# A nanobody against a DUF7878 protein from Robertmurraya

The target is a DUF7878 domain-containing protein from Robertmurraya, and the sequence used may be just one domain of it.

Target sequence: MNPLRLEFKLHKYISVDRKLIKQRNGKLLVDIQGDFEMYIHNKCFFKEPSLALLELGVALTKWDRVRDFTYYTIEHDEREGPLLTFNNKGEKGWRLFSIWQLFESEDSLSIEMITTEVESFLQDLDEELVNTYGFNIEGFLNRKIGFFGI

The site spans strands that mix charged and aromatic side chains, a largely acidic helical surface, and loops that include the amino terminus. The binder is a 123-residue nanobody, numbered sequentially along its chain rather than by an antibody convention.

Starting design: QVQLQESGGGLVQAGGSLRLSCTASGRNFNRYNMGWFRQAPGKEREFVATVTARVGVTDYADSVKGRFTISRDNAKNTVYLQMNSLKPEDTAVYYCAASPLSDMYNLSNIDYWGQGTQVTVSS

Predicted starting complex, target first:
């Protein structure tokens, strides 16, 4: 049983400029928002009602699944610390951290638990992005290739 | 889009049992936390029970603990409410609800509602 759970809900009722969507404009990283919640052993570790979900999704997509993951949002002063990290602590497992965490996580998560849940989150986010805005994360990142090479 | 359809309501004597079903049509039922709410005439819609996505952690309103059991069958895209030891106070329209967020006590988190099924408990 995977103790890590990532939940989200896009703010579908918030108007995003249709020109920016058509362009796959970089401003969408900030404009596409939603609720984000992280649970460890069914206890809420981190909850944000307005997080840049496309930005987070892009960051998680670019993570190599080997080195530590660290996410700063463009919307927040990075000097206060990262919004989300996955840190390898060796034999103790991986530790999750957020400047907004509600409790200290234990060093008991495996990389397999984390990556399995991250991939599930990314798959769900892709589906919601397609249904809401007509593109997935890969399509957003490859926007110039799609416009020129199709 | 998810569509929710309740069934299994009806008239039952006090002390009796009913099982409600809610079948989801649409995508990715497994990602949704599911719940049951009810609304008696002239009252606000109130929480009854919830079961989380994936792990299936359950929670209940105090008024139904020990009498009602929520369960889900992800293979059938269905959530159930087994109602035992029914009381006249349980009379209401029962609604199925789905949310991608575990906190279903906050009604603004609910993405989808069923149309409701009437449960009437006679004395």
């Amino acid at each position: 049983m995977n103790p890590l759970r990532l939940e989200f809900k896009l703010h579908k009722y918030i108007s995003v400029d249709r020109k920016l969507i058509k362009q796959r404009n970089g401003k969408l990283l900030v404009d596409i928002q939603g609720d984000f919640e992280m649970y460890i052993h069914n206890k809420c570790f981190f909850k944000e009602p307005s997080l840049a979900l496309l930005e987070l999704g892009v960051a998680l997509t670019k993570w190599d699944r080997v080195r530590d993951f660290t996410y700063y949002t463009i919307e927040h002063d990075e000097r206060e610390g990262p919004l989300l990290t996955f840190n390898n602590k060796g034999e103790k497992g991986w530790r999750l951290f957020s400047i907004w965490q509600l409790f200290e996580s234990e060093d008991s998560l495996s990389i397999e638990m984390i990556t399995t849940e991250v991939e599930s989150f990314l798959q769900d986010l892709d589906e919601e992005l397609v249904n809401t805005y007509g593109f997935n994360i890969e399509g957003f990142l490859n926007r110039k290739i799609g416009f020129f090479g199709i | 889009q998810v569509q929710l359809q309740e069934s299994g309501g009806g008239l039952v004597q006090a002390g009796g049992s009913l099982r409600l079903s809610c079948t989801a049509s649409g995508r990715n039922f497994n990602r949704y936390n599911m719940g049951w709410f009810r609304q008696a005439p002239g009252k606000e819609r109130e929480f009854v029970a919830t079961v989380t996505a994936r792990v299936g952690v359950t929670d209940y309103a105090d008024s139904v603990k020990g009498r009602f059991t929520i369960s889900r069958d992800n293979a059938k895209n269905t959530v159930y409410l087994q109602m035992n030891s029914l009381k006249p106070e349980d009379t209401a329209v029962y609604y199925c609800a789905a949310s991608p967020l575990s906190d279903m006590y906050n009604l603004s988190n609910i993405d989808y509602w069923g149309q409701g099924t009437q449960v009437t408990v006679s004395s």

All structures and effects on binding described here are computed predictions, not experimental measurements.

At the start, the binder's CDR3 lies against the strands: L101 rests on the target's E7, F8, K9, D35 and E37, S102 hydrogen-bonds to R5 and E7, and D111 pairs with K9. From CDR1 and CDR2, R31 and R54 reach the acidic helical surface.

## N33→H/G56→D/V57→W

This mutant is expected to be a much weaker binder than the starting design. The binder's N33, in CDR1, originally hydrogen-bonds to the target's E7. In CDR2, G56 has no lasting contact and V57 only grazes the target's N42. All three replacements are larger and one adds a charge, but with no reliable pose for the mutant, the loss cannot be traced to any one of them.

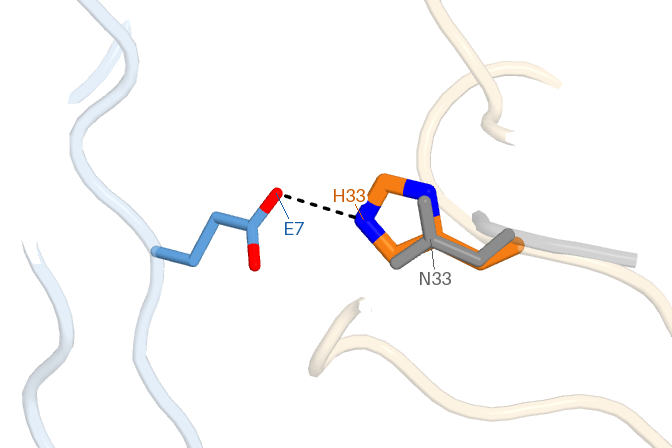
N33→H is shown near E7, with the old side chain in gray, the new one in orange and target residues in blue. Here and below, any dashes link polar atoms that lie close in one sampled model; some don't hold up in repeat predictions, and the text doesn't count them.

## N33→H/S108→A

The pair N33→H/S108→A is predicted to be harmful. Besides changing the partner of the target's E7, it removes a hydroxyl from CDR3. S108 bonds to the target's K9 through its backbone, which alanine retains, so any effect there may be on loop shape. The mutant's placement is too uncertain to tell.

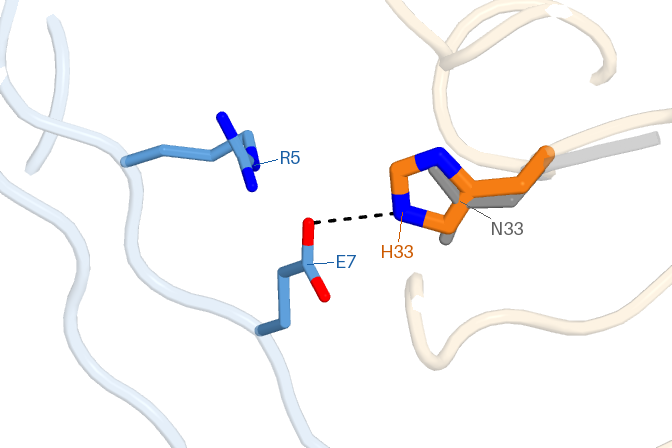
N33→H is shown with the target's R5 and E7.

## N33→H/G56→D

A weaker binder is expected from N33→H/G56→D, and again no dependable pose emerges. The loss is smaller than when V57→W is also present. Histidine is common to every mutant so far, but since it never appears alone, its own effect is unresolved.

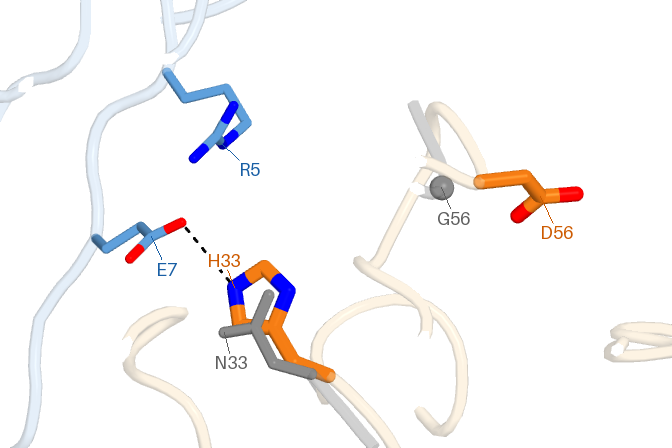
N33→H and G56→D are shown beside the target's R5 and E7.

## V57→W/P100→L

These two mutations are predicted to be very harmful. The starting design's P100 sits against the target's K9 and constrains the CDR3 backbone. Leucine relaxes that constraint, while tryptophan adds bulk near the target's N42. The new contacts cannot be established, leaving the cause open.

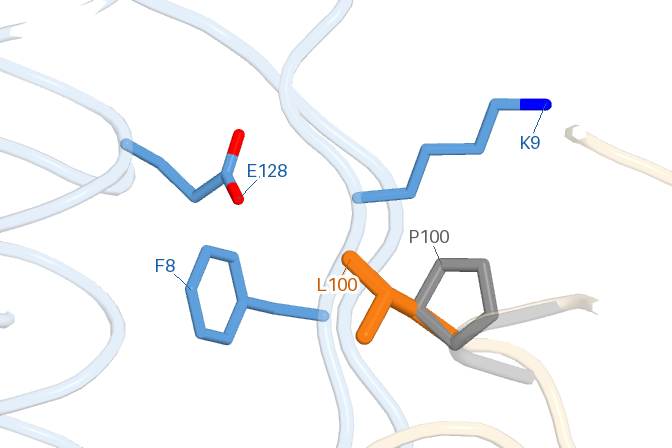
P100→L, laid onto the earlier design's pose, is shown with the target's F8, K9 and E128.

## N33→P/P100→F/D111→Y

This combination is expected to bind far more weakly, and it cannot be placed on the target with confidence. Proline at 33 has no side-chain donor for the target's E7. Both CDR3 mutations put aromatic rings where the binder meets the target's K9, and tyrosine cannot replace the salt bridge from D111. Losing these polar partners is a plausible cause.

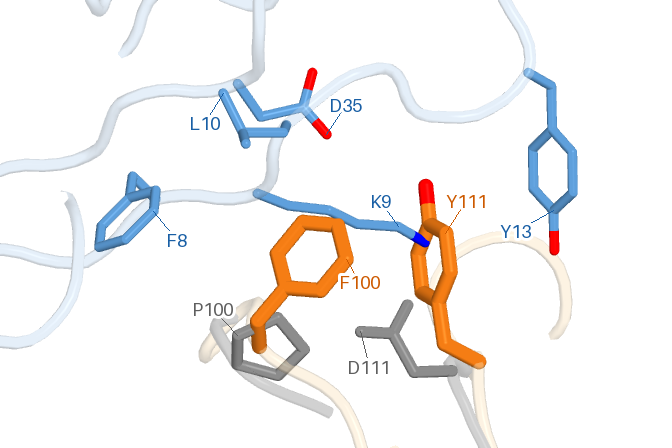
P100→F and D111→Y, laid onto the earlier design's pose, are shown with the target's F8, K9, L10, Y13 and D35.

## Y32→W/R54→Y

The prediction for Y32→W/R54→Y is that it is strongly harmful. The binder's Y32 only brushes the target's E128, whereas R54 forms salt bridges with E117 and D124 and a hydrogen bond to S120. Tyrosine takes away a positive charge facing acidic residues. That is the likelier explanation, although without a trustworthy pose the larger ring at 32 cannot be excluded. The starting design remains the best design so far.

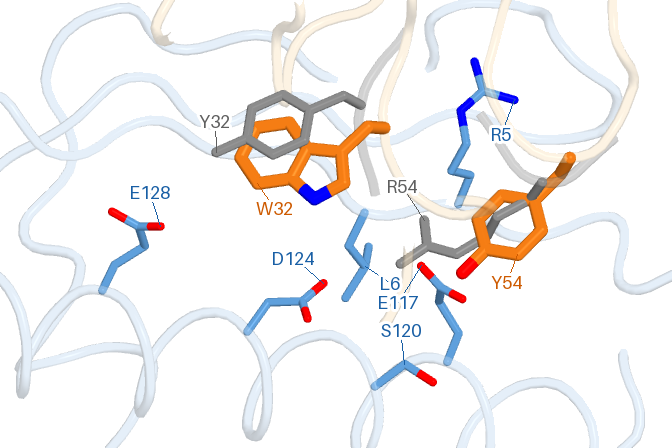
R54→Y and Y32→W are shown among the target's R5, L6, E117, S120, D124 and E128.

## V55→E/G56→D/V57→W

This CDR2 mutant is expected to be a stronger binder, and it becomes the best design so far. V55 had rested on the target's M1. Now E55 has no persistent contact, D56 takes over at M1, and W57 lies against N42, which valine scarcely reached.

The binder's R54 also changes partners. It gives up the target's S120 and D124 and hydrogen-bonds to the backbone of N2 and L4, despite coming close to the like-charged R5. The binder's N28 loses its bond to D124 as well.

The added acidic residues may make it easier for the two arginines to sit together. G56→D and V57→W fared badly alongside N33→H, so their value seems to depend on their companions. All three CDR2 mutations are carried forward as a group.

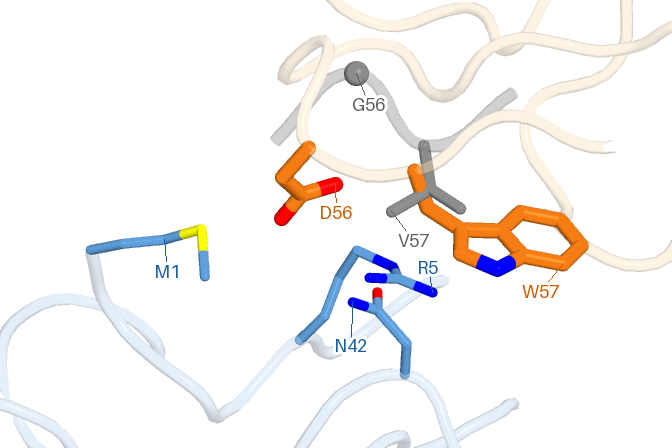
G56→D and V57→W are shown with the target's M1, R5 and N42.

## R31→G/N109→F

Against the new best design, R31→G/N109→F is predicted to be severely harmful. The binder's R31 hydrogen-bonds to the backbone of the target's F8 and lies against F8, D124 and E128, linking strand and helix. Glycine removes that whole side chain, a probable cost. However, phenylalanine also adds bulk where N109 lightly touches the target's K9 and E37, and no clear pose separates the effects.

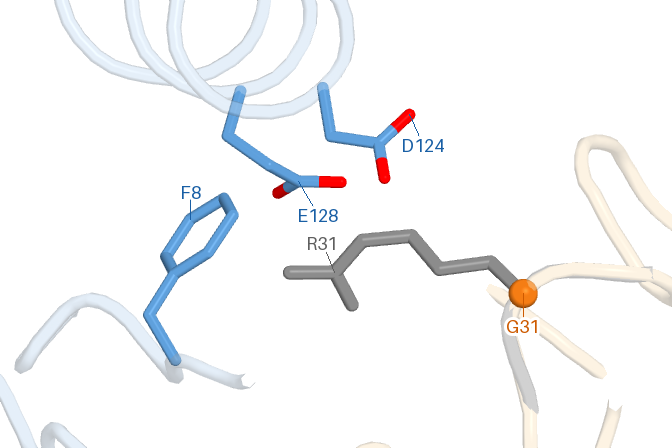
R31→G, laid onto the earlier design's pose, is shown with the target's F8, D124 and E128.

## P100→Y/D111→E

A much weaker binder is expected from P100→Y/D111→E. Both original residues contact the target's K9. Glutamate keeps the negative charge but extends it by one carbon, and tyrosine is far larger than proline. The modelled pose is unreliable, but the result suggests that charge alone is not enough and that spacing around the lysine matters.

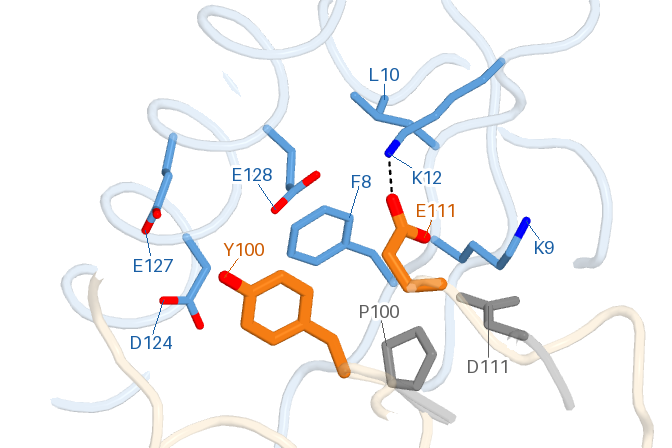
P100→Y and D111→E are shown with the target's F8, K9, L10, K12, D124, E127 and E128.

## N33→H/P100→L

Together, N33→H and P100→L are predicted to be helpful, and both are kept in the best design so far. H33 preserves the hydrogen bond to the target's E7 and adds close contact with that residue. L100 lies against the target's K9 as proline did, a suitable pairing because much of a lysine side chain is hydrocarbon.

Elsewhere in CDR3, N109 gains a backbone hydrogen bond to K9, and S102 loses contact with the target's Y39. The binder's D103 loses a salt bridge with K47 but also escapes an unfavorable approach to E37.

Each mutation appeared earlier in mutants predicted to bind more weakly. They may need each other, the remodelled CDR2, or both.

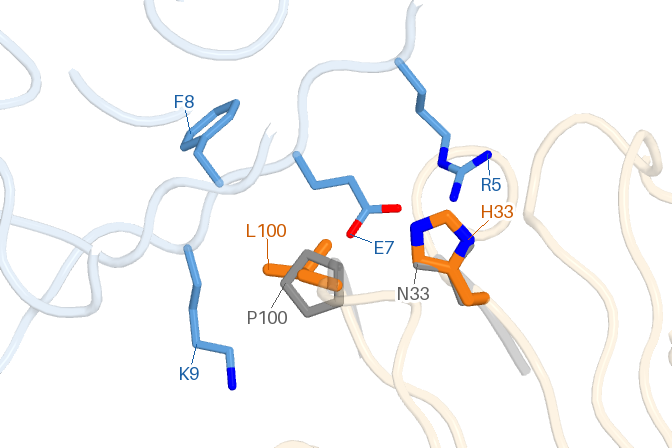
P100→L and N33→H are shown with the target's R5, E7, F8 and K9.

## H33→R/D56→S/D111→N

This triple mutation is predicted to be highly harmful, leaving no well-defined pose. In the best design so far, D56 now forms a salt bridge with the target's R5, and D111 forms one with K9. Serine and asparagine neutralize both. Arginine at 33 could in principle pair with the target's E7, but it is longer than histidine and adds positive charge near those same basic residues. Poorer charge matching is a reasonable reading.

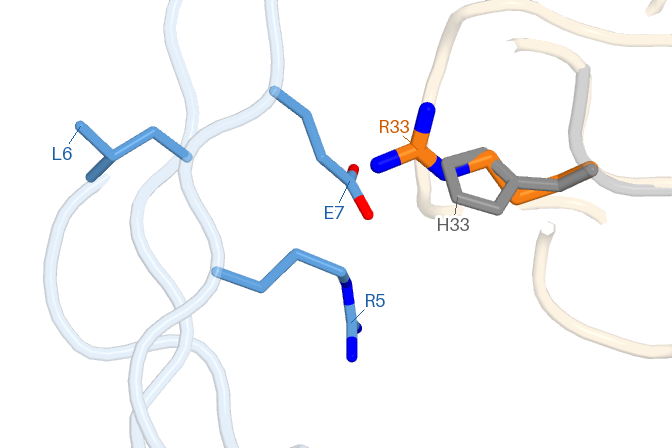
H33→R, laid onto the earlier design's pose, is shown with the target's R5, L6 and E7.

## S102→V/N109→A

With S102→V/N109→A, the nanobody is expected to be a far weaker binder. S102 hydrogen-bonds to the target's R5 and E7, and its backbone also bonds to E7. Valine offers a branched hydrocarbon in place of the hydroxyl, a poor match for charged neighbors. N109 binds the target's K9 through backbone atoms that alanine keeps, so the serine is the stronger suspect, though the mutant's pose is unresolved.

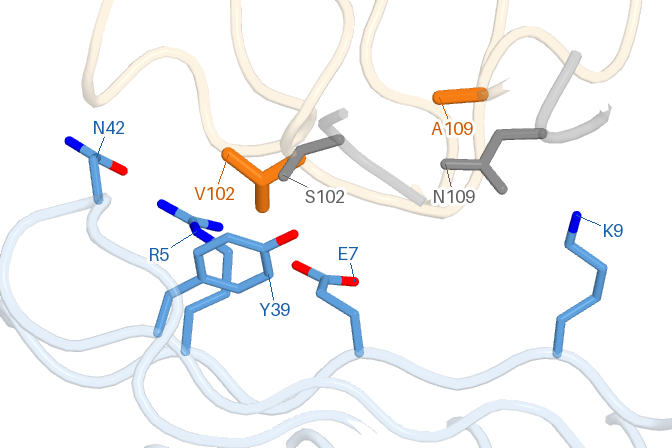
S102→V and N109→A are shown with the target's R5, E7, K9, Y39 and N42.

## W57→V/L107→R

Restoring valine at 57 while introducing L107→R is predicted to be very harmful. Valine only skims the target's N42, where tryptophan made solid contact. The binder's R54 loses its bonds to the backbone of N2 and L4, moves away from R5 and returns to S120. Neither leucine nor arginine at 107 holds a contact with the target. The changes suggest that tryptophan supports this CDR2 arrangement, although R107 could act indirectly.

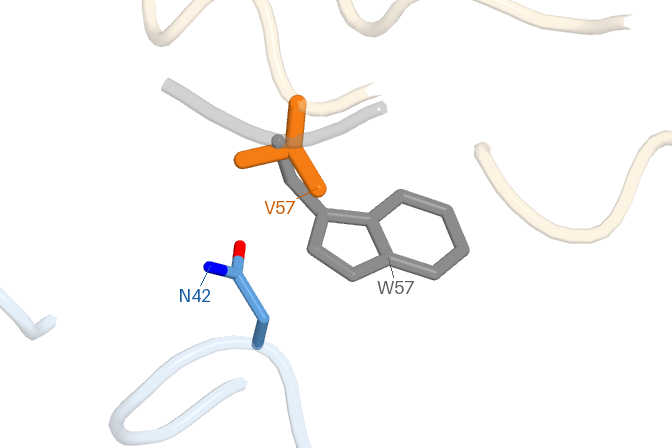
W57→V is shown beside the target's N42.

## N28→A/D56→T/L101→K

This mutant is expected to be a much weaker binder and has no convincing pose. N28 is at the margin, just touching the target's E127 and E128, but the other mutations remove more. Threonine cannot keep the salt bridge from D56 to the target's R5. L101 fits against E7, F8, K9, D35 and E37, and although lysine might suit the acids, it would sacrifice a branched nonpolar shape and bring like charge beside K9.

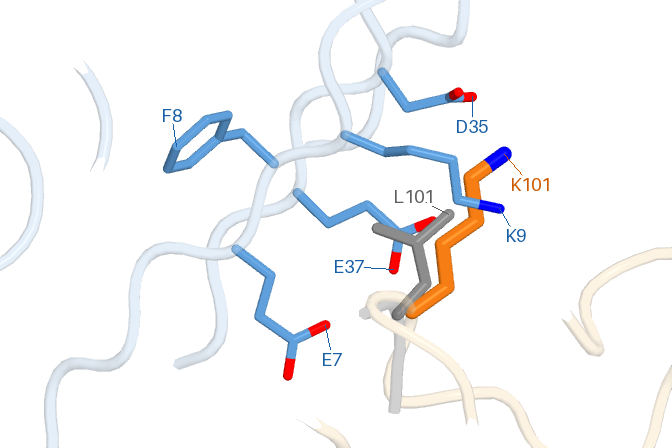
L101→K, laid onto the earlier design's pose, is shown with the target's E7, F8, K9, D35 and E37.

## W57→I/L100→G

The mutations W57→I/L100→G are predicted to be strongly harmful, and the binder shifts on the target. Isoleucine makes no lasting contact in place of tryptophan's with N42. Glycine loses the contact with the target's K9 and only grazes E7 and F8. R54 again lets go of the backbone of N2 and L4.

New hydrogen bonds form from the binder's N28, Y32 and S108 to the target's D124, E128 and K9, respectively. They apparently do not make up for the lost packing and the altered CDR2 contacts.

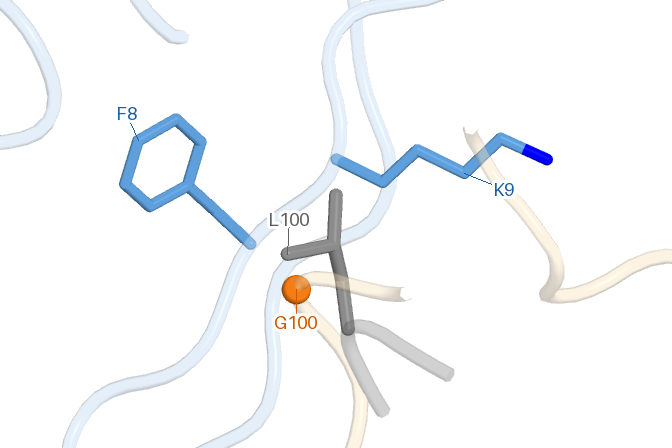
L100→G is shown with the target's F8 and K9.

## The final design

The best design overall carries N33→H/V55→E/G56→D/V57→W/P100→L. It is expected to be a much stronger binder than the starting design, with moderate confidence in the modelled interface.

Final design: QVQLQESGGGLVQAGGSLRLSCTASGRNFNRYHMGWFRQAPGKEREFVATVTAREDWTDYADSVKGRFTISRDNAKNTVYLQMNSLKPEDTAVYYCAASLLSDMYNLSNIDYWGQGTQVTVSS

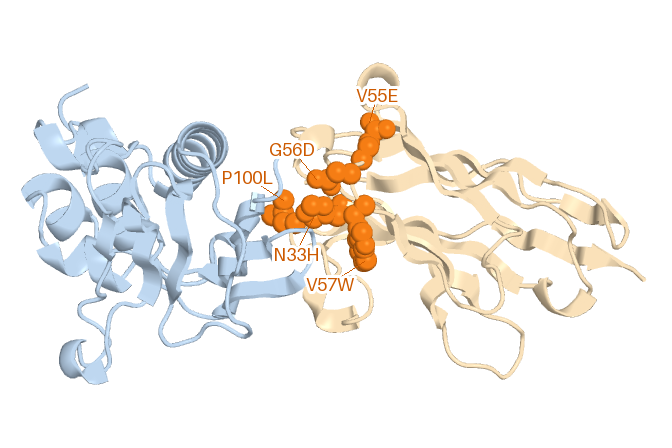
The whole final complex is shown with the target in pale blue, the binder in pale orange and the side chains that differ from the start as orange spheres.

## What the target wants from a binder

The predictions favor close matching of the target's strand from R5 to K9. E7 takes hydrogen bonds from the binder's H33 and the small, polar S102. R5 and K9 are met by aspartates at 56 and 111. Leucines at 100 and 101 provide nonpolar packing against K9 and its neighbors.

Around that center, the predictions favor arginines facing the acidic helical surface. The binder's R31 pairs with D124 and E128 and rests on F8, while R54 pairs with E117 and bonds to the backbone of N2 and L4. With E55 and D56 in place, a large aromatic side chain at 57 appears to suit the target's N42.

Changes to avoid, on these predictions, include removing those arginines or aspartates, lengthening D111, placing an aromatic ring or glycine at 100, charging 101, making 102 nonpolar and shrinking W57. Each was tested only with other mutations, so these are inferences. The favored residues are also best kept together, since H33, D56, W57 and L100 all appear in predicted weaker binders when introduced in other combinations.